# Nanobody substitutions against an XRE family transcriptional regulator

Target, an XRE family regulator from Nevskiaceae (possibly one domain of the protein): MPRSRKSRYADEYRVLLELLADARIASGITQVELSKKTGTSQGMLSKIERGVVRIDMADLLDYIDGIGADPIAFMTSYLKAIGWKPSGKKRKS

Starting nanobody (VHH): QVQLVESGGALVQPGGSLRLSCAASGFSVSRNIMRWYRQAPGKEREWVAGMSALVGLTSYEDSVKGRFTISRDDARNTVYLQMNSLKPEDTAVYYCNVAMDRDYWGQGTQVTVSS

The two are predicted to dock like this:
């Protein structure tokens, strides 16, 4: 059965969270250390990584910067991971 | 059996360059989180650079950002650390690490940057 639009977006958000946690673990930086760098509490970072609370763009950029990664590289990897295409190439039914 | 063998450590002048290698066996570097750490005499081991498992995203400690580059060669199952613009404060034993069910470590390779 084809996936609904809502189901696809939920899958794409889950990929974002997987990439974030994977990147933080690779950085050797704990949630506690990241909380000190970003000003977001350790408890909130835990909720974000588990998908309990959504992350906004500003907090996302701070998270990526705080783990020592490049935000542009992260977004490029994310777009590739979800198969995102420029307009005119994604719309097939 | 998981094994990591670092190589490439040497004595270099300030401003010089060096490439470290970490030959891995018992697992695939392309499917696991790989990291470099270093330990200077009398100091605790500190994280230097990392590569994420899922998409190979790189990250760096602030003092090495822009000078060091972590990379990997999946065919050779090897991780590299390219170190440019070396400074005396980069002098340390460098360790390769894989984060799996637990952390695994190599025996390290000595990098000495003479002032």
């Amino acid at each position: 059965m084809p996936r609904s639009r809502k189901s696809r977006y939920a899958d794409e958000y889950r990929v974002l969270l997987e990439l974030l946690a994977d990147a933080r673990i690779a950085s050797g930086i704990t949630q506690v250390e990241l909380s000190k760098k970003t000003g977001t509490s350790q408890g909130m970072l835990s909720k974000i990584e588990r998908g309990v609370v959504r992350i906004d763009m500003a907090d996302l950029l701070d998270y990526i910067d705080g783990i020592g990664a490049d935000p542009i590289a992260f977004m490029t990897s994310y777009l590739k991971a979800i198969g995102w295409k420029p307009s005119g190439k994604k719309r097939k039914s | 059996q998981v094994q990591l063998v670092e190589s490439g450590g040497a004595l270099v002048q300030p401003g010089g360059s060096l490439r470290l290698s970490c030959a891995a066996s018992g697992f695939s570097v392309s499917r696991n989180i790989m990291r470099w750490y270093r330990q200077a005499p009398g100091k605790e081991r500190e994280w230097v650079a990392g590569m994420s498992a899922l998409v190979g995203l790189t990250s760096y400690e602030d003092s090495v950002k822009g000078r060091f580059t972590i990379s990997r060669d999946d065919a050779r199952n090897t991780v590299y650390l390219q170190m440019n613009s070396l400074k005396p404060e980069d002098t340390a034993v460098y360790y390769c690490n894989v984060a799996m069910d637990r952390d695994y470590w190599g025996q390290g390779t000595q990098v000495t940057v003479s002032s």

The site comprised a helical stretch of the target from Glu18 to Ser27, the loop residues Gly28, Gly68 and Ala69, and a second helical surface around Ala73, Phe74 and Ser77. The nanobody met it with CDR1, CDR2 and adjacent framework residues, numbered here sequentially rather than by an antibody scheme.

All structures and outcomes below were computed, and none was measured. Each design was made from and compared with the template, the best design up to that point.

## Leucine 54 to arginine

Binder Leu54, in CDR2, lay against target Glu18, Leu19 and Asp22, and its backbone hydrogen-bonded to Asp22. With arginine, predicted affinity was much lower. No reliable binding mode emerged, so the contacts could not explain why a positive charge near acidic residues fared poorly in this template.

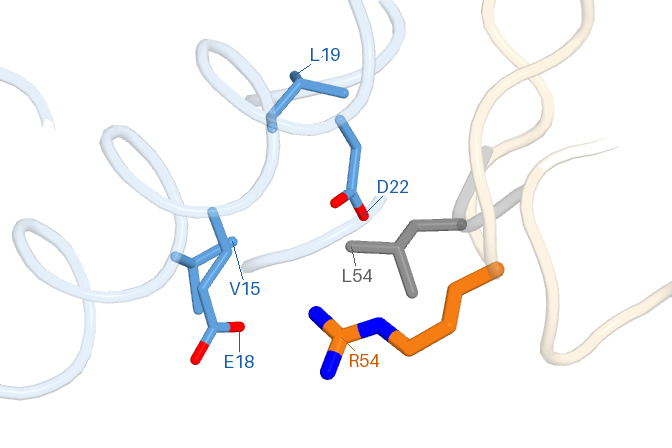
Leucine 54 (gray, old side chain) to arginine (orange, new side chain), with target Val15, Glu18, Leu19 and Asp22 (blue). In every panel, a dashed line is a polar contact in that particular model; the description keeps to bonds found in a majority of the models.

## Valine 55 to phenylalanine

The neighboring CDR2 residue, Val55, touched target Leu19 and Ser77. Phenylalanine was far inferior by the score, and the complex could not be modelled with confidence. The ring may have been too large for the space between the helices.

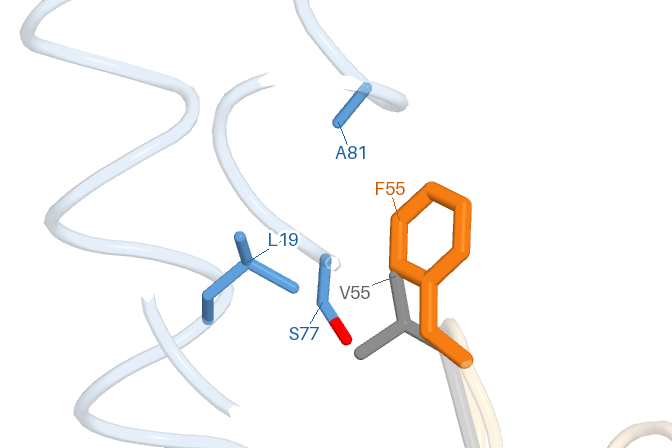
Valine 55 to phenylalanine, with target Leu19, Ser77 and Ala81.

## Valine 55 to tyrosine

Tyrosine offered a ring with a hydroxyl in place of the same valine, beside target Leu19 and Ser77. It was predicted to destabilize the complex severely, and the pose was uncertain. Added hydrogen-bonding capacity apparently did not offset the bulk.

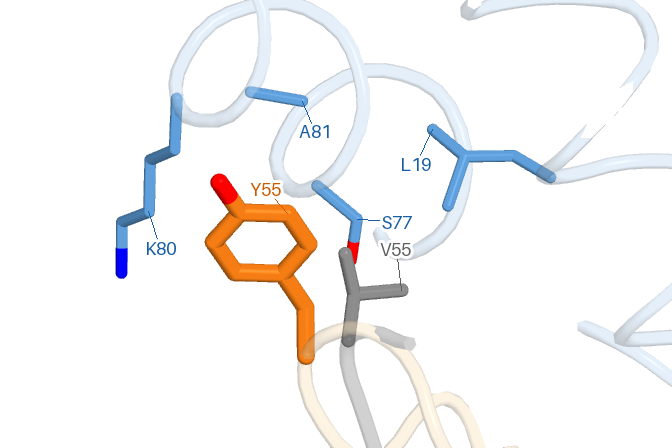
Valine 55 to tyrosine, with target Leu19, Ser77, Lys80 and Ala81.

## Valine 55 to leucine

Leucine lengthened the side chain facing target Leu19 and Ser77 by one carbon. Predicted affinity again fell sharply, without a dependable pose. All three replacements were larger than valine and lacked its β-branch, so either size or loop shape could have mattered.

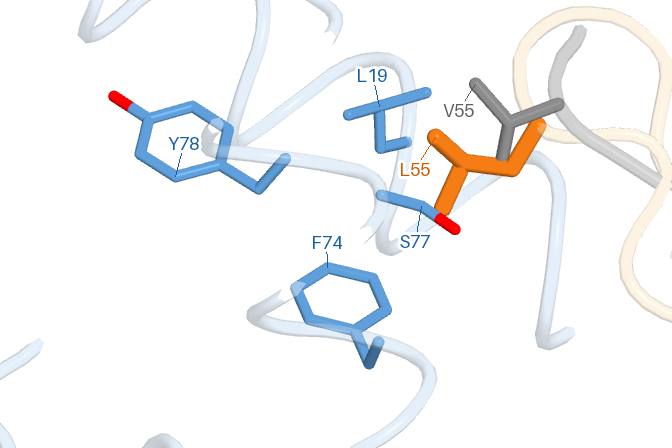
Valine 55 to leucine, with target Leu19, Phe74, Ser77 and Tyr78.

## Leucine 54 to phenylalanine

Phenylalanine put an aromatic ring where Leu54 contacted target Glu18, Leu19 and Asp22. The design was much inferior by the score and had no well-defined placement. A rigid, nonpolar ring may have suited this partly acidic surface poorly.

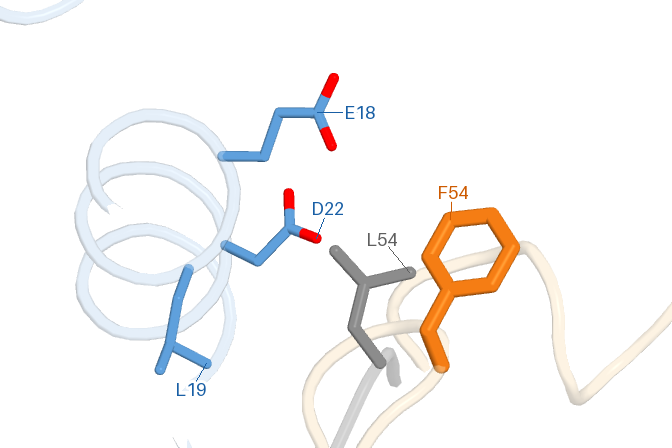
Leucine 54 to phenylalanine, with target Glu18, Leu19 and Asp22.

## Leucine 54 to tyrosine

Tyrosine brought a potential hydrogen-bond donor to the leucine's place beside target Glu18, Leu19 and Asp22. A large drop in predicted affinity followed, and docking was unresolved. The shared result suggested that ring shape mattered more than the hydroxyl.

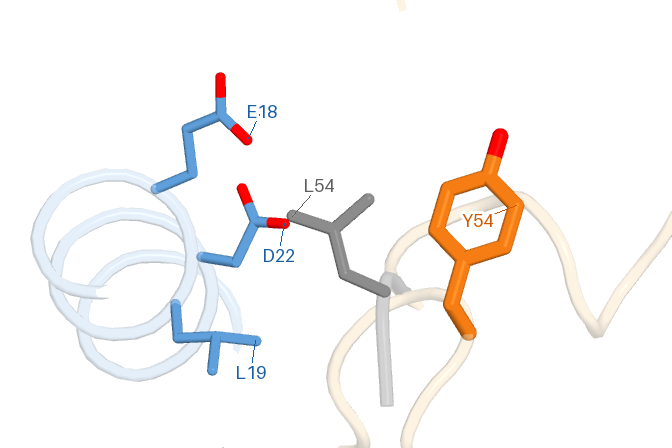
Leucine 54 to tyrosine, with target Glu18, Leu19 and Asp22.

## Serine 59 to lysine

Ser59, in CDR2, rested on target loop residues Gly68 and Ala69. Lysine was predicted to destabilize the complex greatly and gave no trustworthy pose. Those residues offered no countercharge, so burying an ammonium group there was probably costly.

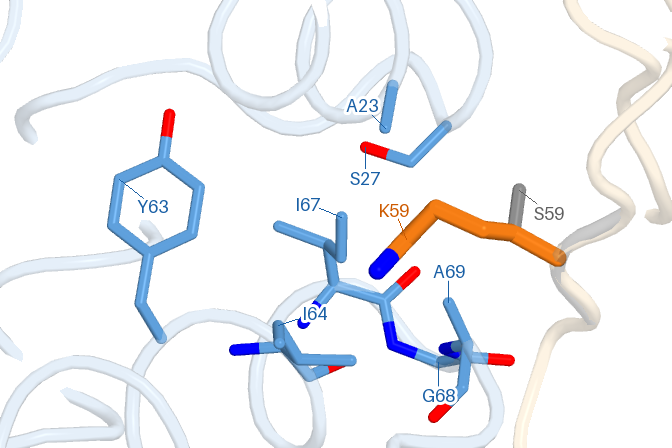
Serine 59 to lysine, overlaid on the template pose, with target Ala23, Ser27, Tyr63, Ile64 and Ile67 to Ala69.

## Isoleucine 33 to leucine

Ile33, in CDR1, sat against target Ile25 and Ala26. Its isomer leucine was far inferior by the score, with no settled binding mode. Because size and hydrophobicity were preserved, the position of the branch was the likely cause.

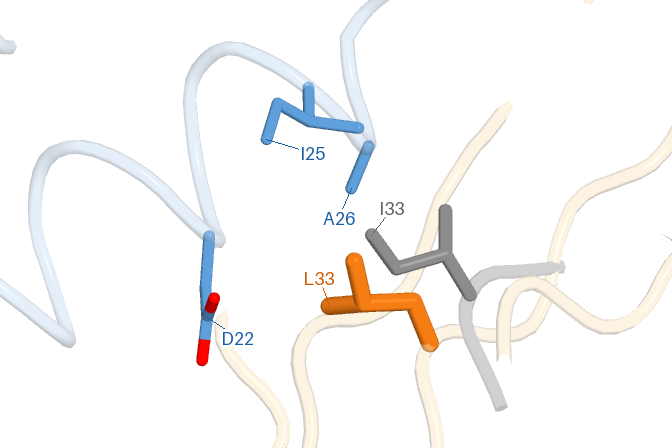
Isoleucine 33 to leucine, with target Asp22, Ile25 and Ala26.

## Arginine 35 to histidine

Arg35, in CDR1, hydrogen-bonded to the backbone of target Ile25 and lay over Ala26. Predicted affinity was far lower with histidine, and the interface could not be placed reliably. The shorter side chain probably could not reach that backbone near the helix end.

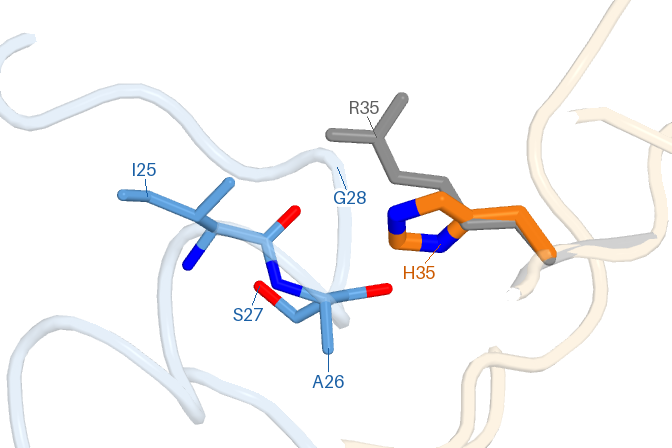
Arginine 35 to histidine, overlaid on the template pose, with target Ile25 to Gly28.

## Threonine 58 to tyrosine

Thr58, in CDR2, only grazed target Gly68 and Ala69. Tyrosine was predicted to be strongly destabilizing and left the pose in doubt. Such marginal contacts did not explain the loss, although an effect on CDR2 conformation was possible.

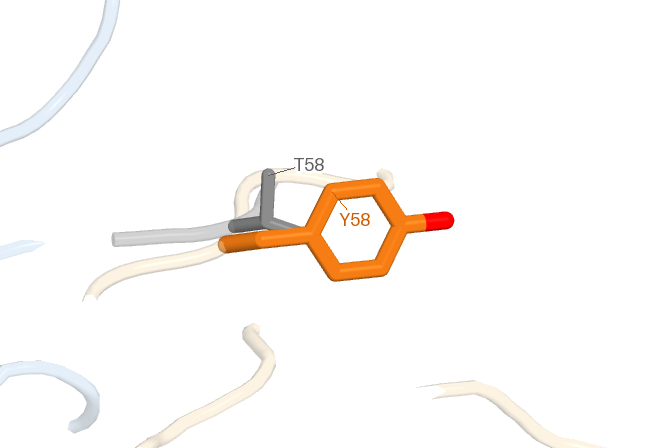
Threonine 58 to tyrosine, with no target residue near enough to be drawn.

## Leucine 57 to glycine

Leu57, in CDR2, covered a hydrophobic patch formed by target Ala69, Ala73 and Phe74. The glycine design was much inferior by the score and yielded no credible complex. Removing the side chain presumably uncovered the patch and loosened the loop.

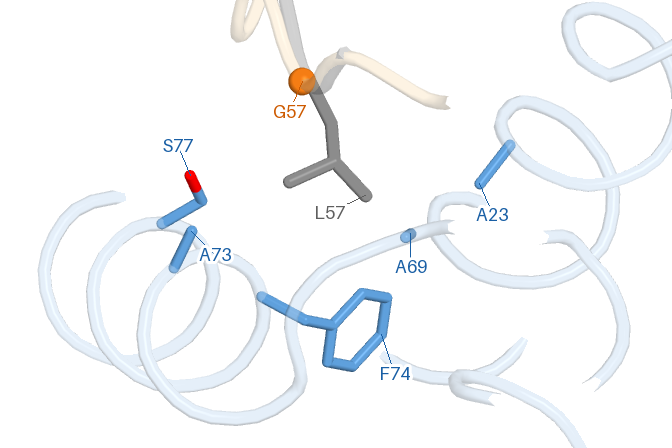
Leucine 57 to glycine, overlaid on the template pose, with target Ala23, Ala69, Ala73, Phe74 and Ser77.

## Serine 59 to leucine

Leucine replaced the small polar residue that rested on target Gly68 and Ala69. Predicted affinity was higher, and this design became the template.

Leu59 reached target Ala26, Ser27, Ile67 and Ala69, spanning helix and loop. Binder Ile33 gained contact with Asp22, and binder Trp47 with Ala26. Meanwhile, hydrogen bonds disappeared between Trp47 and the Ser27 backbone, and from binder Ser52 and the Ala53 backbone to Asp22. Filling a largely nonpolar recess appeared to outweigh those losses.

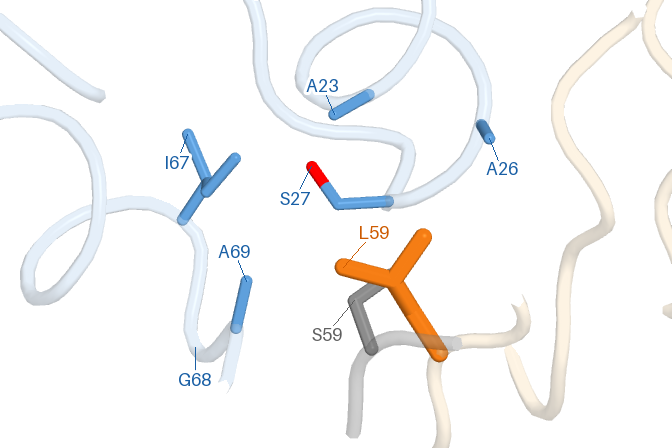
Serine 59 to leucine, with target Ala23, Ala26, Ser27 and Ile67 to Ala69.

## Leucine 57 to phenylalanine

In the Leu59 template, binder Leu57 contacted only target Ala73. Phenylalanine was predicted to stabilize the complex and was carried forward. The ring lay against Ala23, Ala69, Ala73 and Phe74, while binder Val55 lost contact with target Leu19. Broader coverage of the hydrophobic patch was the likely benefit, consistent with the glycine result.

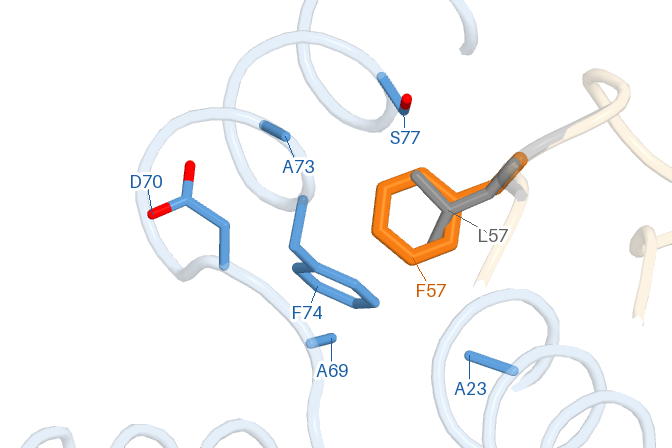
Leucine 57 to phenylalanine, with target Ala23, Ala69, Asp70, Ala73, Phe74 and Ser77.

## Serine 52 to tyrosine

Ser52, in CDR2, still touched target Asp22, though without its earlier hydrogen bond. Tyrosine lowered predicted affinity greatly, and no convincing pose was found. The loop probably ran too close to the helix to admit a ring.

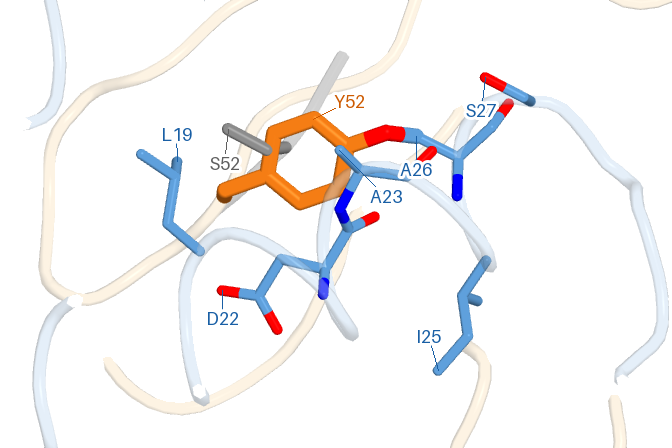
Serine 52 to tyrosine, with target Leu19, Asp22, Ala23 and Ile25 to Ser27.

## Arginine 35 to threonine

Binder Arg35 had kept its hydrogen bond to the target Ile25 backbone and its contact with Ala26. By the score, threonine was far inferior, and its binding mode was undetermined. As with histidine, a shorter polar residue seemed unable to replace arginine's reach and charge.

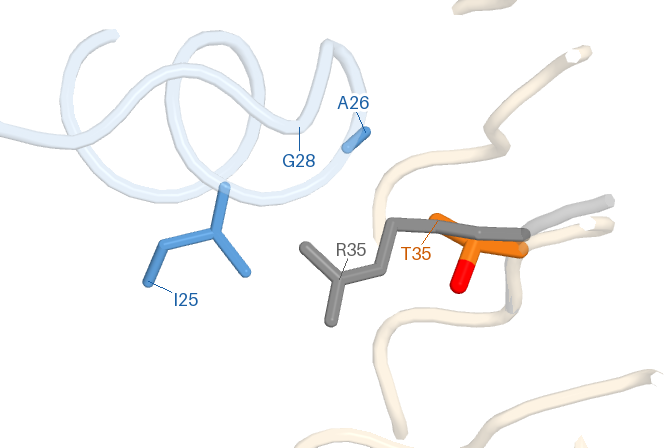
Arginine 35 to threonine, with target Ile25, Ala26 and Gly28.

## Glycine 50 to isoleucine

Gly50, in CDR2, made only glancing contact with target Ala26. Isoleucine was predicted to destabilize the complex substantially, leaving no reliable pose. Binder Ile33, Arg35, Trp47 and Leu59 already surrounded Ala26, so there was probably no room for another side chain.

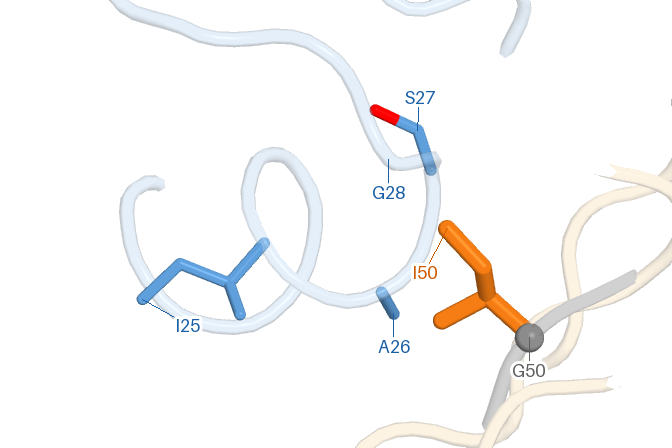
Glycine 50 to isoleucine, overlaid on the template pose, with target Ile25 to Gly28.

## Leucine 59 to aspartate

Binder Leu59 now nestled among target Ala23, Ala26, Ile67 and Ala69. With aspartate, predicted affinity was much lower and the placement uncertain. Together with the lysine result, this suggested that the nonpolar recess disfavored charge of either sign.

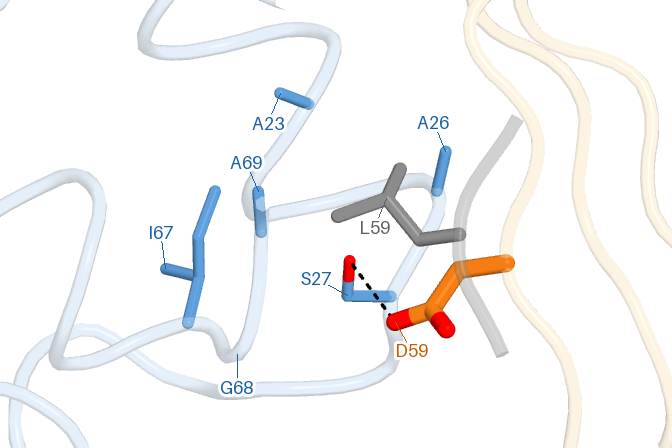
Leucine 59 to aspartate, with target Ala23, Ala26, Ser27 and Ile67 to Ala69.

## Phenylalanine 57 to tyrosine

Tyrosine added a hydroxyl to the ring covering target Ala23, Ala69, Ala73 and Phe74. The design was inferior by the score, and Phe57 was retained. Tyr57 hydrogen-bonded to the target Asp70 backbone and lost Ala23 while keeping the other contacts, and binder Val55 regained Leu19. The new bond may not have repaid the cost of desolvating the hydroxyl and leaving Ala23.

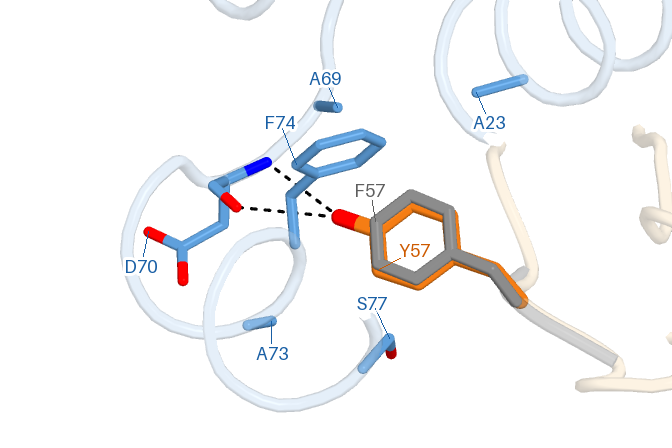
Phenylalanine 57 to tyrosine, with target Ala23, Ala69, Asp70, Ala73, Phe74 and Ser77.

## Leucine 54 to arginine

In the template carrying Phe57 and Leu59, binder Leu54 touched target Glu18 and Leu19 and hydrogen-bonded through its backbone to Asp22. Arginine gave higher predicted affinity and was adopted. Arg54 exchanged those contacts for a salt bridge with Glu18.

The same substitution had been strongly unfavorable in the starting nanobody. Firmer hydrophobic anchoring may have made the leucine's contacts dispensable, although the separate roles of Phe57 and Leu59 in this reversal were not tested.

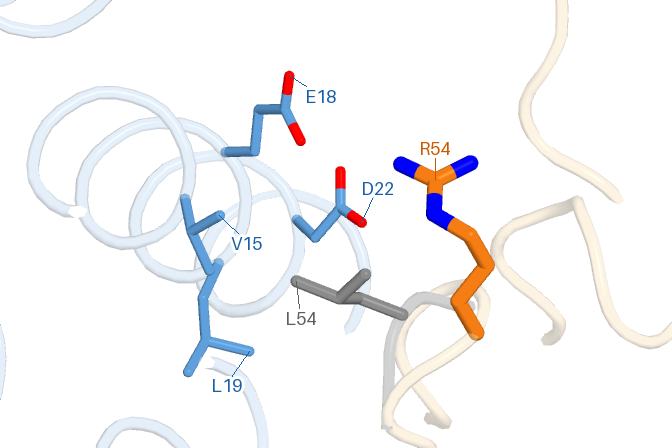
Leucine 54 to arginine, with target Val15, Glu18, Leu19 and Asp22.

## The resulting design and what the target favored

The best design combined serine 59 to leucine, leucine 57 to phenylalanine and leucine 54 to arginine. It was far superior to the starting nanobody by the score, and its interface was predicted with confidence.

Final sequence: QVQLVESGGALVQPGGSLRLSCAASGFSVSRNIMRWYRQAPGKEREWVAGMSARVGFTLYEDSVKGRFTISRDDARNTVYLQMNSLKPEDTAVYYCNVAMDRDYWGQGTQVTVSS

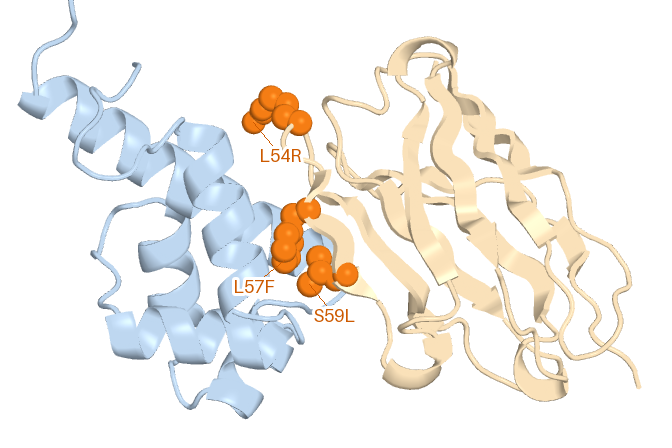
The final complex, with the target in pale blue, the binder in pale orange and the substituted side chains as orange spheres.

The predictions favored hydrophobic side chains over the target's alanine-rich surface: leucine at binder position 59, among Ala23, Ala26, Ile67 and Ala69, and phenylalanine at 57, extending to Ala73 and Phe74. Arginine at 54, paired with target Glu18, was favored only once both were present.

Around target Ile25 and Ala26, the models favored keeping binder Ile33 for its shape and Arg35 for its long reach to the backbone. Framework Trp47, never varied, hydrogen-bonded to the Ala26 backbone and covered Ala26 to Gly28.

In the templates tested, the predictions argued against enlarging binder Gly50, Ser52, Val55 or Thr58, placing an aromatic ring at 54, introducing charge at 59, and either removing the side chain at 57 or adding a hydroxyl to its ring.